Tuning a minibinder against a CP4-57 prophage protein

The target was a CP4-57 prophage protein from Escherichia coli, possibly a single domain of it, and the binder was a 77-residue minibinder.

Target sequence: MQLASRFGHVNQIRRERPLTRGELMYHVPSIFGEDRHTSRSERYAYIPTITVLENLQREGFQPFFACQTRVRDQSRREYTKHMLRLRRSGQITGQHVPEIILLNSHDGSSGYQMLPGYFRAICTNGLVCGQSLGEVRVPHRGNVVDRVIEGAYEVVARF

Starting binder sequence: NELERKVEELFEEFIEKLKKKPDSKILAFFDDGEGEIEGFTLNYSDLGNPEKLKEFYEFLRKALEASAKLEEEEAQQ

Structure prediction before any mutation:
């Protein structure tokens, strides 16, 4: 039984090439989801993860791995936490290549974290470990598109 | 045992990587299977903090134990 293959068939996907939009929609629908939780302040201008990803793709980074957390309630699959790993197209299969992790903040703050570094998957439960060269946070409010663009430049400068 | 050996190997690997690049951080994430992504961050200054090192070790063990349990459950189905 292979560790990495057991955990990812429904809520996780990895390819040795850039992921397609259809693959992302099927395995990780939460990156397309809009914020529908009325308990959150309406002062937050939510930007779906797919928008952030598309801006990183314009900067030459492609998703090759994506996952979302499991939920028992299938209607909530579009609203769960998720993580993407991105590399430049020609470096997806490399061992020690620049990578960006894009995720909802792991410390409970609102917004996105962009984490430049060198990372690898360790086991089937999605354990990813590596060295981060920095951290760029992008809030869900304000001029998010400009913040994503600024973040991409900051991430590249740290390599 | 086998689990402890794997935990020790990972622990030593990432401690050495942090020592070689002090301006970096070690980041680890895992999906606990209950709808949470858990994370851990280790900074160079933490190398002098036995409690943080113990916390990192236990984080790795927790993640590997969770993986072993999931494999066991899937094999029985």
């Amino acid at each position: 039984m292979q560790l990495a293959s057991r955990f990812g068939h429904v809520n996780q996907i990895r390819r040795e090439r850039p992921l397609t939009r259809g693959e992302l929609m099927y395995h990780v629908p939460s990156i397309f989801g809009e914020d529908r939780h009325t308990s959150r302040s309406e002062r937050y201008a939510y930007i779906p993860t797919i928008t952030v990803l598309e801006n990183l793709q314009r900067e030459g980074f492609q998703p090759f791995f994506a996952c979302q957390t499991r939920v028992r309630d299938q209607s909530r699959r579009e609203y769960t936490k998720h993580m993407l790993r991105l590399r430049r197209s020609g470096q997806i299969t490399g061992q020690h290549v620049p990578e960006i992790i894009l995720l909802n903040s792991h410390d409970g703050s609102s917004g996105y974290q962009m984490l430049p570094g060198y990372f690898r998957a360790i086991c089937t439960n999605g354990l990813v470990c590596g060295q981060s060269l920095g951290e760029v946070r992008v809030p869900h409010r304000g001029n998010v598109v400009d913040r994503v663009i600024e973040g991409a430049y900051e991430v590249v400068a740290r390599f | 045992n086998e689990l402890e050996r794997k935990v020790e190997e990972l622990f030593e690997e990432f401690i050495e990587k942090l020592k070689k690049k002090p301006d970096s951080k070690i980041l680890a994430f895992f999906d606990d299977g209950e709808g949470e992504i858990e994370g851990f961050t280790l900074n160079y200054s933490d190398l002098g903090n036995p409690e943080k090192l113990k916390e990192f070790y236990e984080f790795l063990r927790k993640a590997l134990e969770a993986s072993a349990k999931l494999e066991e459950e899937e094999a029985q189905q």

The site consisted mostly of strands and loops. The binder's first strand paired with the target's V128 to S132 stretch, its first helix lay beside the target's R120 and I122, and its third helix met the C123 to L127 loop. All structures and effects described here came from computation, not from experiment. Each design was made from the baseline, meaning the best binder so far, and compared with it. Mutations always refer to the binder.

The first design was K21E+A28V. Judged against the baseline, its predicted hold on the target was looser. In a binder loop, position 21 reversed its charge and moved from the target's L133 to Q131. On the first strand, valine touched the target's C129 as alanine had, while binder F29 picked up target M83. Either the charge reversal or the extra bulk could have been responsible.

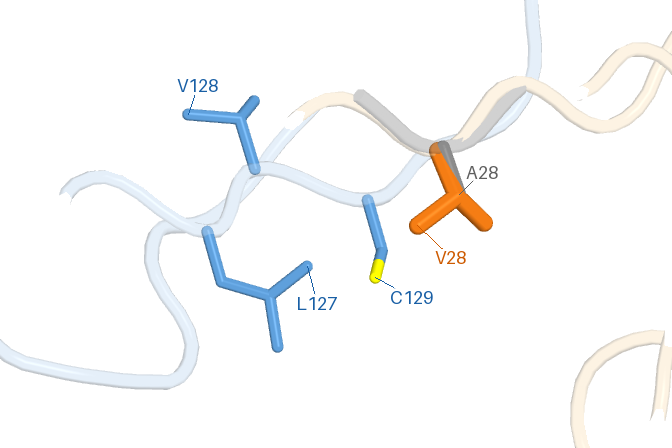
A28V beside target L127, V128 and C129, with the old side chain gray, the new one orange and target residues blue. Dashes in these pictures mark polar contacts in a single prediction; the text counts only contacts that most of the models share.

The L64I change seemed to do nothing to predicted binding. Leucine in the third helix had rested against the target's C123, whereas isoleucine only grazed C123 and L127. A hydrophobic side chain of the same size was apparently an adequate substitute.

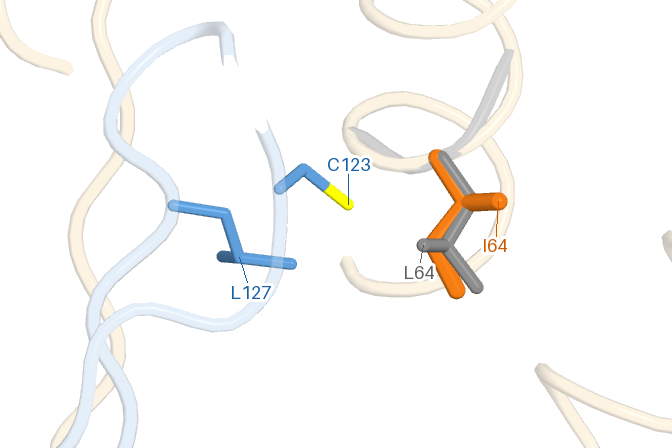
L64I beside target C123 and L127, with the old binder laid onto the new pose.

With E13I applied, binding was predicted to be reduced. Glutamate in the first helix had formed a salt bridge with the target's R120, which isoleucine hardly reached. Binder K17 also no longer sat near R120, but relief from that like-charge pairing apparently could not make up for the lost bridge.

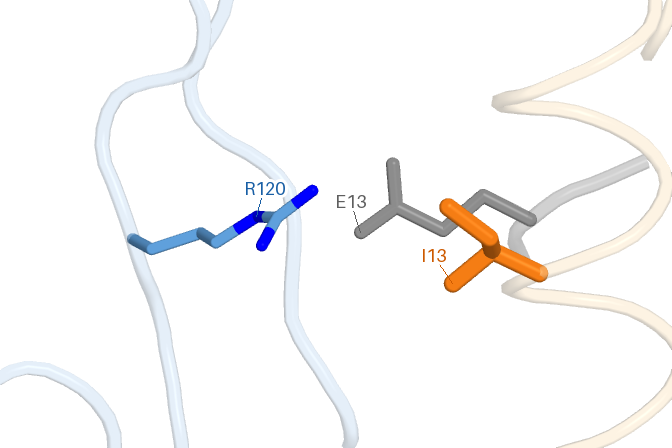
E13I beside target R120.

The F30M+L70H variant's predicted affinity was maintained. Methionine on the first strand took over phenylalanine's contact with the target's L127, suggesting that an aromatic ring was not essential there. In the third helix, leucine had skimmed the target's R70 and N125, and histidine leaned on target A4 instead. Opposing effects of the two mutations could not be excluded.

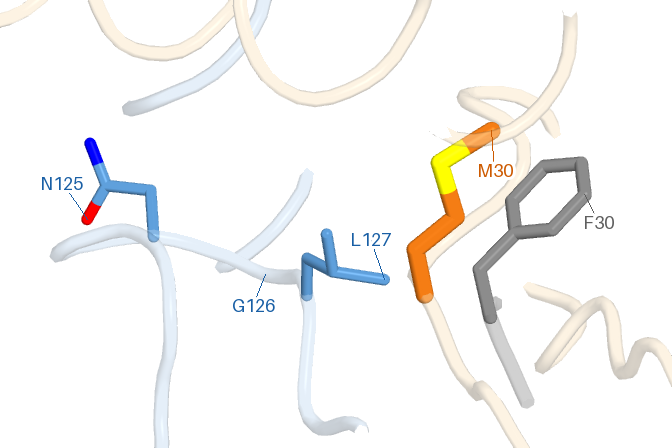
F30M beside target N125, G126 and L127.

Compared with the baseline, the L27Y variant's modelled grip was neither firmer nor looser. Leucine on the first strand had touched the target's L115, F119 and S132. Tyrosine exchanged F119 for H106 and kept the others, along with the backbone hydrogen bond to target G130. The position seemed to have room for a ring.

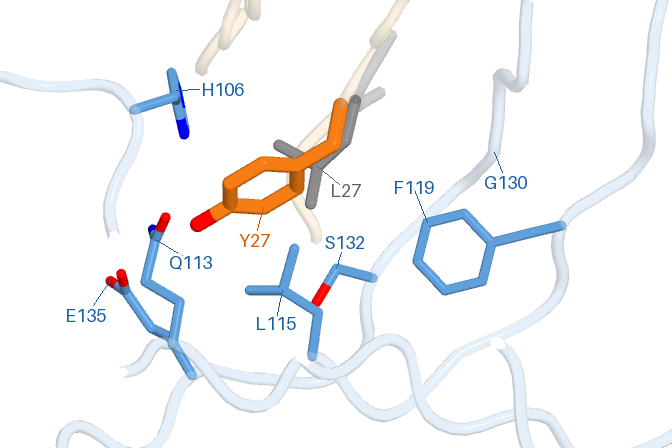
L27Y among target H106, L115, F119, G130 and S132.

The L10F+A28Q change seemed to hurt predicted binding. Phenylalanine in the first helix met the target's I122, as leucine had. Glutamine at 28 reached target L127 as well as C129, and binder K21 gained target Q131. These added contacts did not explain the decline. A polar amide may have suited its nonpolar neighbours poorly, but the phenylalanine could also have been at fault.

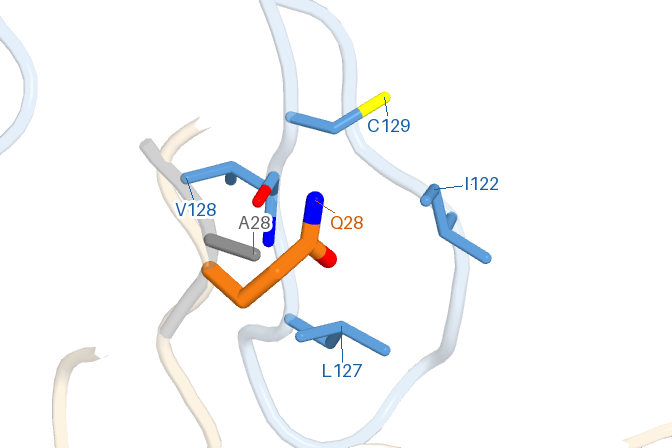
A28Q beside target I122, L127, V128 and C129.

With L27I applied, binding was expected to be maintained. Isoleucine preserved the contacts with the target's L115 and S132 and the backbone bond to G130, but lost F119. As with tyrosine, giving up F119 carried no evident cost.

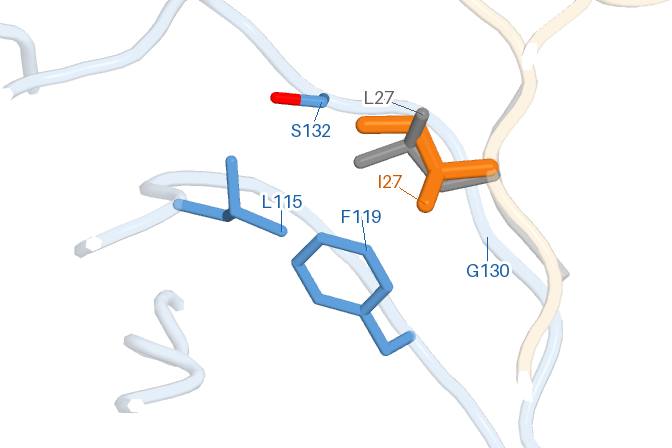
L27I among target L115, F119, G130 and S132.

The A66I variant's computed affinity stayed about the same. Alanine in the third helix had only brushed the target's N125, and isoleucine found no lasting partner. The extra hydrophobic surface presumably had nothing to cover.

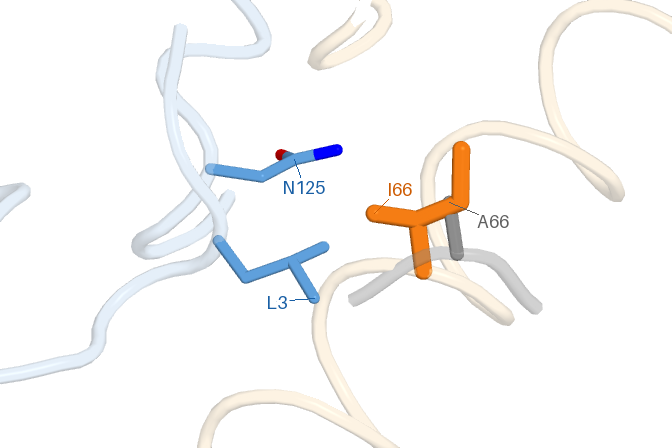
A66I near target L3 and N125.

Judged against the baseline, the S67T variant's predicted hold was essentially unchanged. Serine in the third helix had touched the target's C123 and N125 and hydrogen-bonded to T124. Threonine retained only C123, so that hydrogen bond probably contributed little.

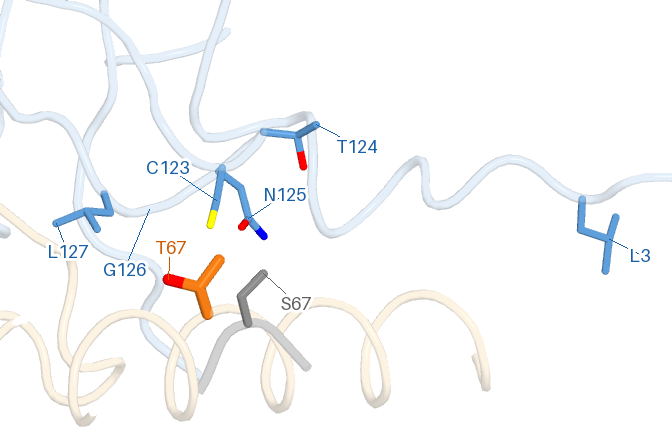
S67T beside the target loop from C123 to L127.

The E51K change seemed to help predicted binding, and it became the baseline. Neither glutamate nor lysine at this third-helix position made a stable contact with the target, so the contacts offered no explanation. The charge reversal may have acted through the binder's own structure or overall electrostatics.

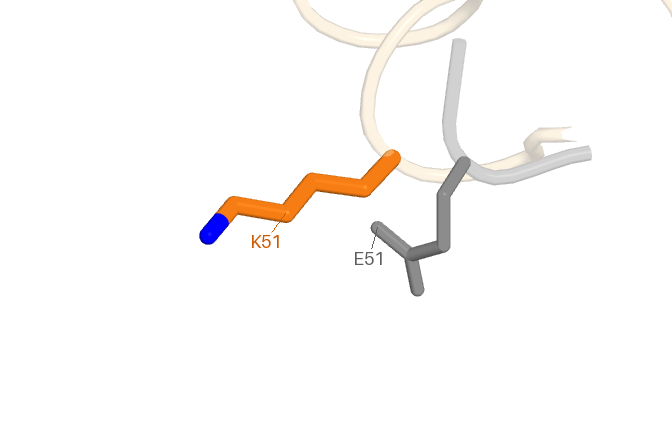
E51K, with no target residue close enough to be drawn.

With E71A applied to the binder now carrying K51, binding was predicted to weaken. Glutamate in the third helix had made only glancing contact with the target's T124, and alanine made none that persisted. So small a loss did not readily account for the result.

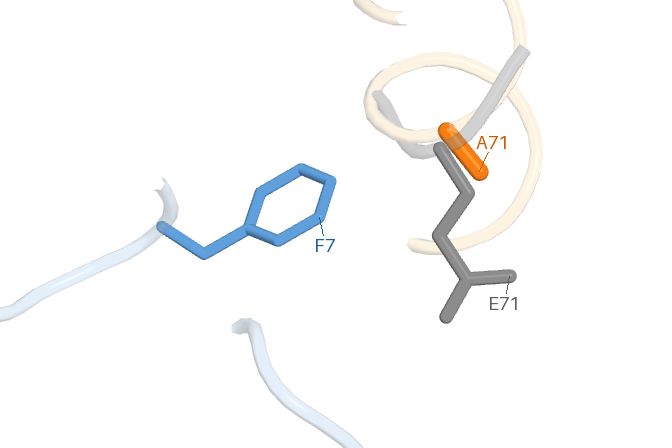
E71A near target F7, with the old binder laid onto the new pose.

The E36D variant's predicted affinity decreased. On the second strand, both glutamate and the shorter aspartate just skirted the target's T69. The salt bridge from E36 to target K81 in the starting model was already absent from this baseline, so its loss was not the reason. Aspartate generally suits strands less well, which may have mattered.

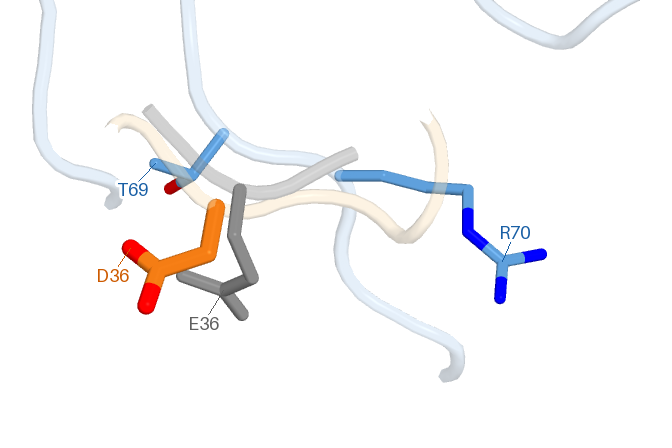
E36D beside target T69 and R70.

Relative to the baseline, the D31L variant's modelled hold was firmer. Aspartate on the first strand had scarcely met the target's N125. Leucine nestled against target F65, C67, M83 and G126 and formed a backbone hydrogen bond with G126, although binder A63 lost its backbone bond to N125. Replacing a charge with a hydrophobic side chain probably suited this nonpolar patch and extended the strand pairing. D31L joined E51K in the baseline.

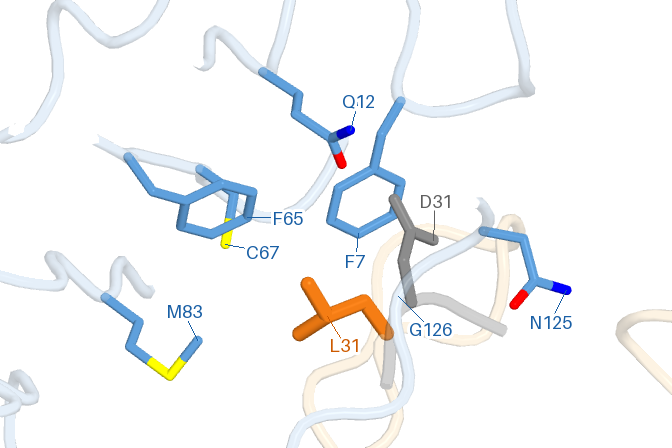
D31L among target F65, C67, M83, N125 and G126.

The A28R change seemed to hurt predicted binding severely. Arginine still touched the target's C129, and binder F29 gained target L115, but other parts of the strand suffered. Binder L27 lost target F119, and binder L31 lost both F65 and its backbone bond to G126. A long, charged side chain probably disturbed the way the strands lay together. This single mutation also made position 28 a stronger suspect in the earlier valine and glutamine designs.

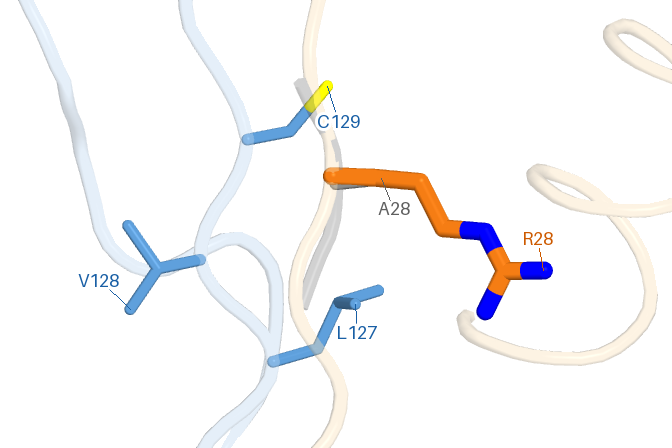
A28R beside target L127, V128 and C129.

With L27M applied, binding was predicted to hold steady. Methionine kept the target's L115 and S132 and the backbone bond to G130 while letting go of F119, and binder F29 gained L115. The position again tolerated a different shape, perhaps because the backbone pairing survived.

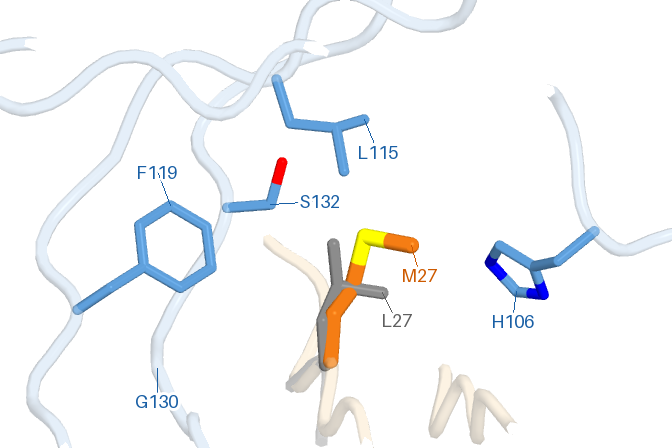
L27M among target H106, L115, F119, G130 and S132.

The E74K variant's expected affinity was maintained. Near the end of the third helix, glutamate had lightly brushed the target's L3, S5 and R6, whereas lysine hydrogen-bonded to target N125. A bond from a flexible side chain at the rim may have been worth little, since water competes for such partners.

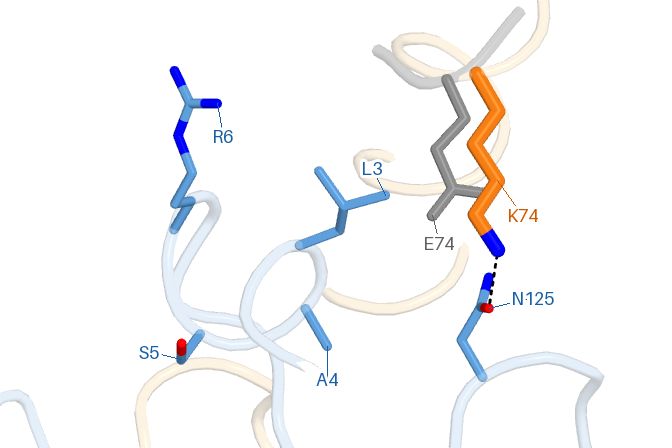
E74K near target L3, A4, S5, R6 and N125.

Judged against the baseline, the L64A variant's predicted grip was looser. In this baseline, leucine lay against the target's L127. Alanine kept no regular contact, and binder L31 also lost target F65 and M83. Together with the neutral isoleucine result, this suggested that position 64 needed hydrophobic bulk more than an exact shape.

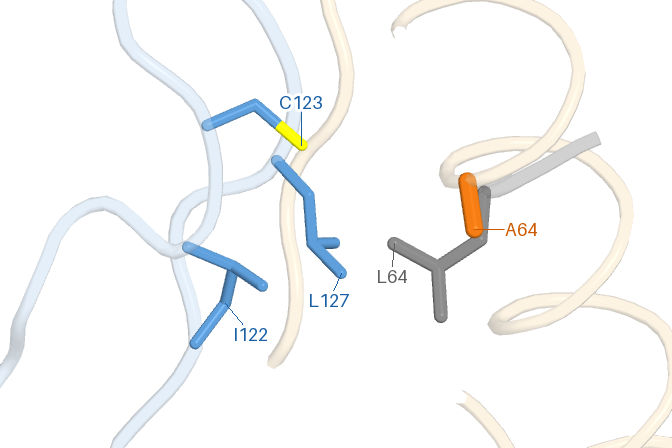
L64A beside target I122, C123 and L127.

The F29T change seemed to do great harm to predicted binding. Phenylalanine on the first strand had sat among the target's M83, I101 and L103, and threonine kept only the backbone bond to V128. Binder L27 also lost target S132, and binder L31 lost F65 and C67. New contacts from binder G35, E36 and I37 to target R70, T69 and Q68, respectively, did not compensate. The ring had probably anchored the strand in a hydrophobic pocket that threonine was too small and polar to fill.

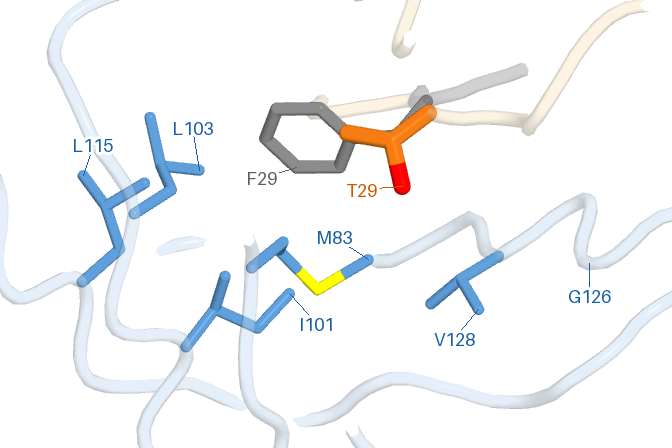
F29T among target M83, I101, L103, L115 and V128.

With L27H+I37L applied, binding was predicted to be enhanced, and both mutations were kept. Histidine preserved leucine's contacts with the target's L115, F119 and S132 and the backbone bond to G130, and added a hydrogen bond to S132. On the second strand, leucine at 37 kept target H82 and traded T69 for C67. Binder E34 and G35 gained backbone bonds to target R70, binder F29 gained L115, and binder K17 no longer lay close to R120, while binder L31 lost F65 and C67. The histidine's hydrogen bond and the reseated second strand were both plausible contributors, but neither mutation was tested alone.

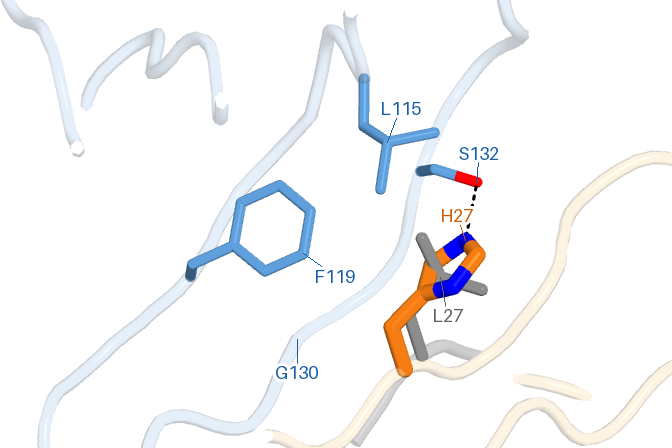
L27H among target L115, F119, G130 and S132.

The best design overall carried L27H+D31L+I37L+E51K. Its predicted binding was far better than that of the starting design, and its interface was modelled with confidence.

Final binder sequence: NELERKVEELFEEFIEKLKKKPDSKIHAFFLDGEGELEGFTLNYSDLGNPKKLKEFYEFLRKALEASAKLEEEEAQQ

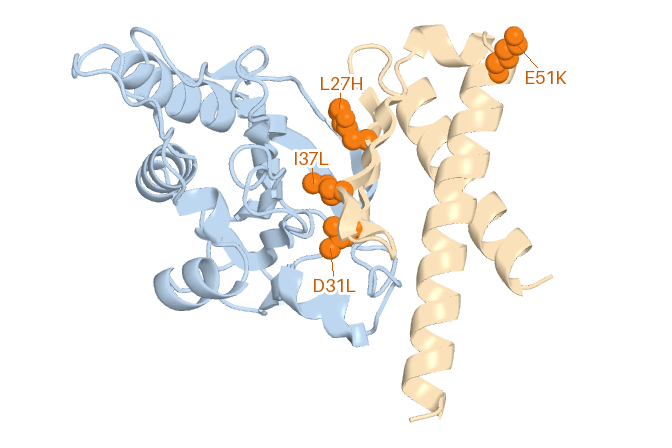
The final complex, with the target pale blue, the binder pale orange and side chains that differ from the start shown as orange spheres.

For this target, the predictions favored a binder strand paired along the target's V128 to S132, with a large hydrophobic side chain such as F29 filling the pocket around target M83, I101 and L103. Beside it, binder position 28 did best as alanine against target C129. Position 27 accepted several sizeable side chains, and histidine there, bonded to target S132, was favored in combination with leucine at 37. Leucine was preferred to aspartate at 31, although its contacts did not persist as steady features of the final model.

Around that strand, the predictions favored glutamate at binder position 13 opposite target R120, and leucine or isoleucine at 64 near target C123 and L127. They also favored lysine at 51 and glutamate at 36 and 71, for reasons the contacts left unclear. The mutations tried at 66, 67 and 74 made little difference. The main things to avoid were shrinking the anchor at 29, putting a bulky, charged residue at 28, removing the acid at 13 and trimming 64 to alanine.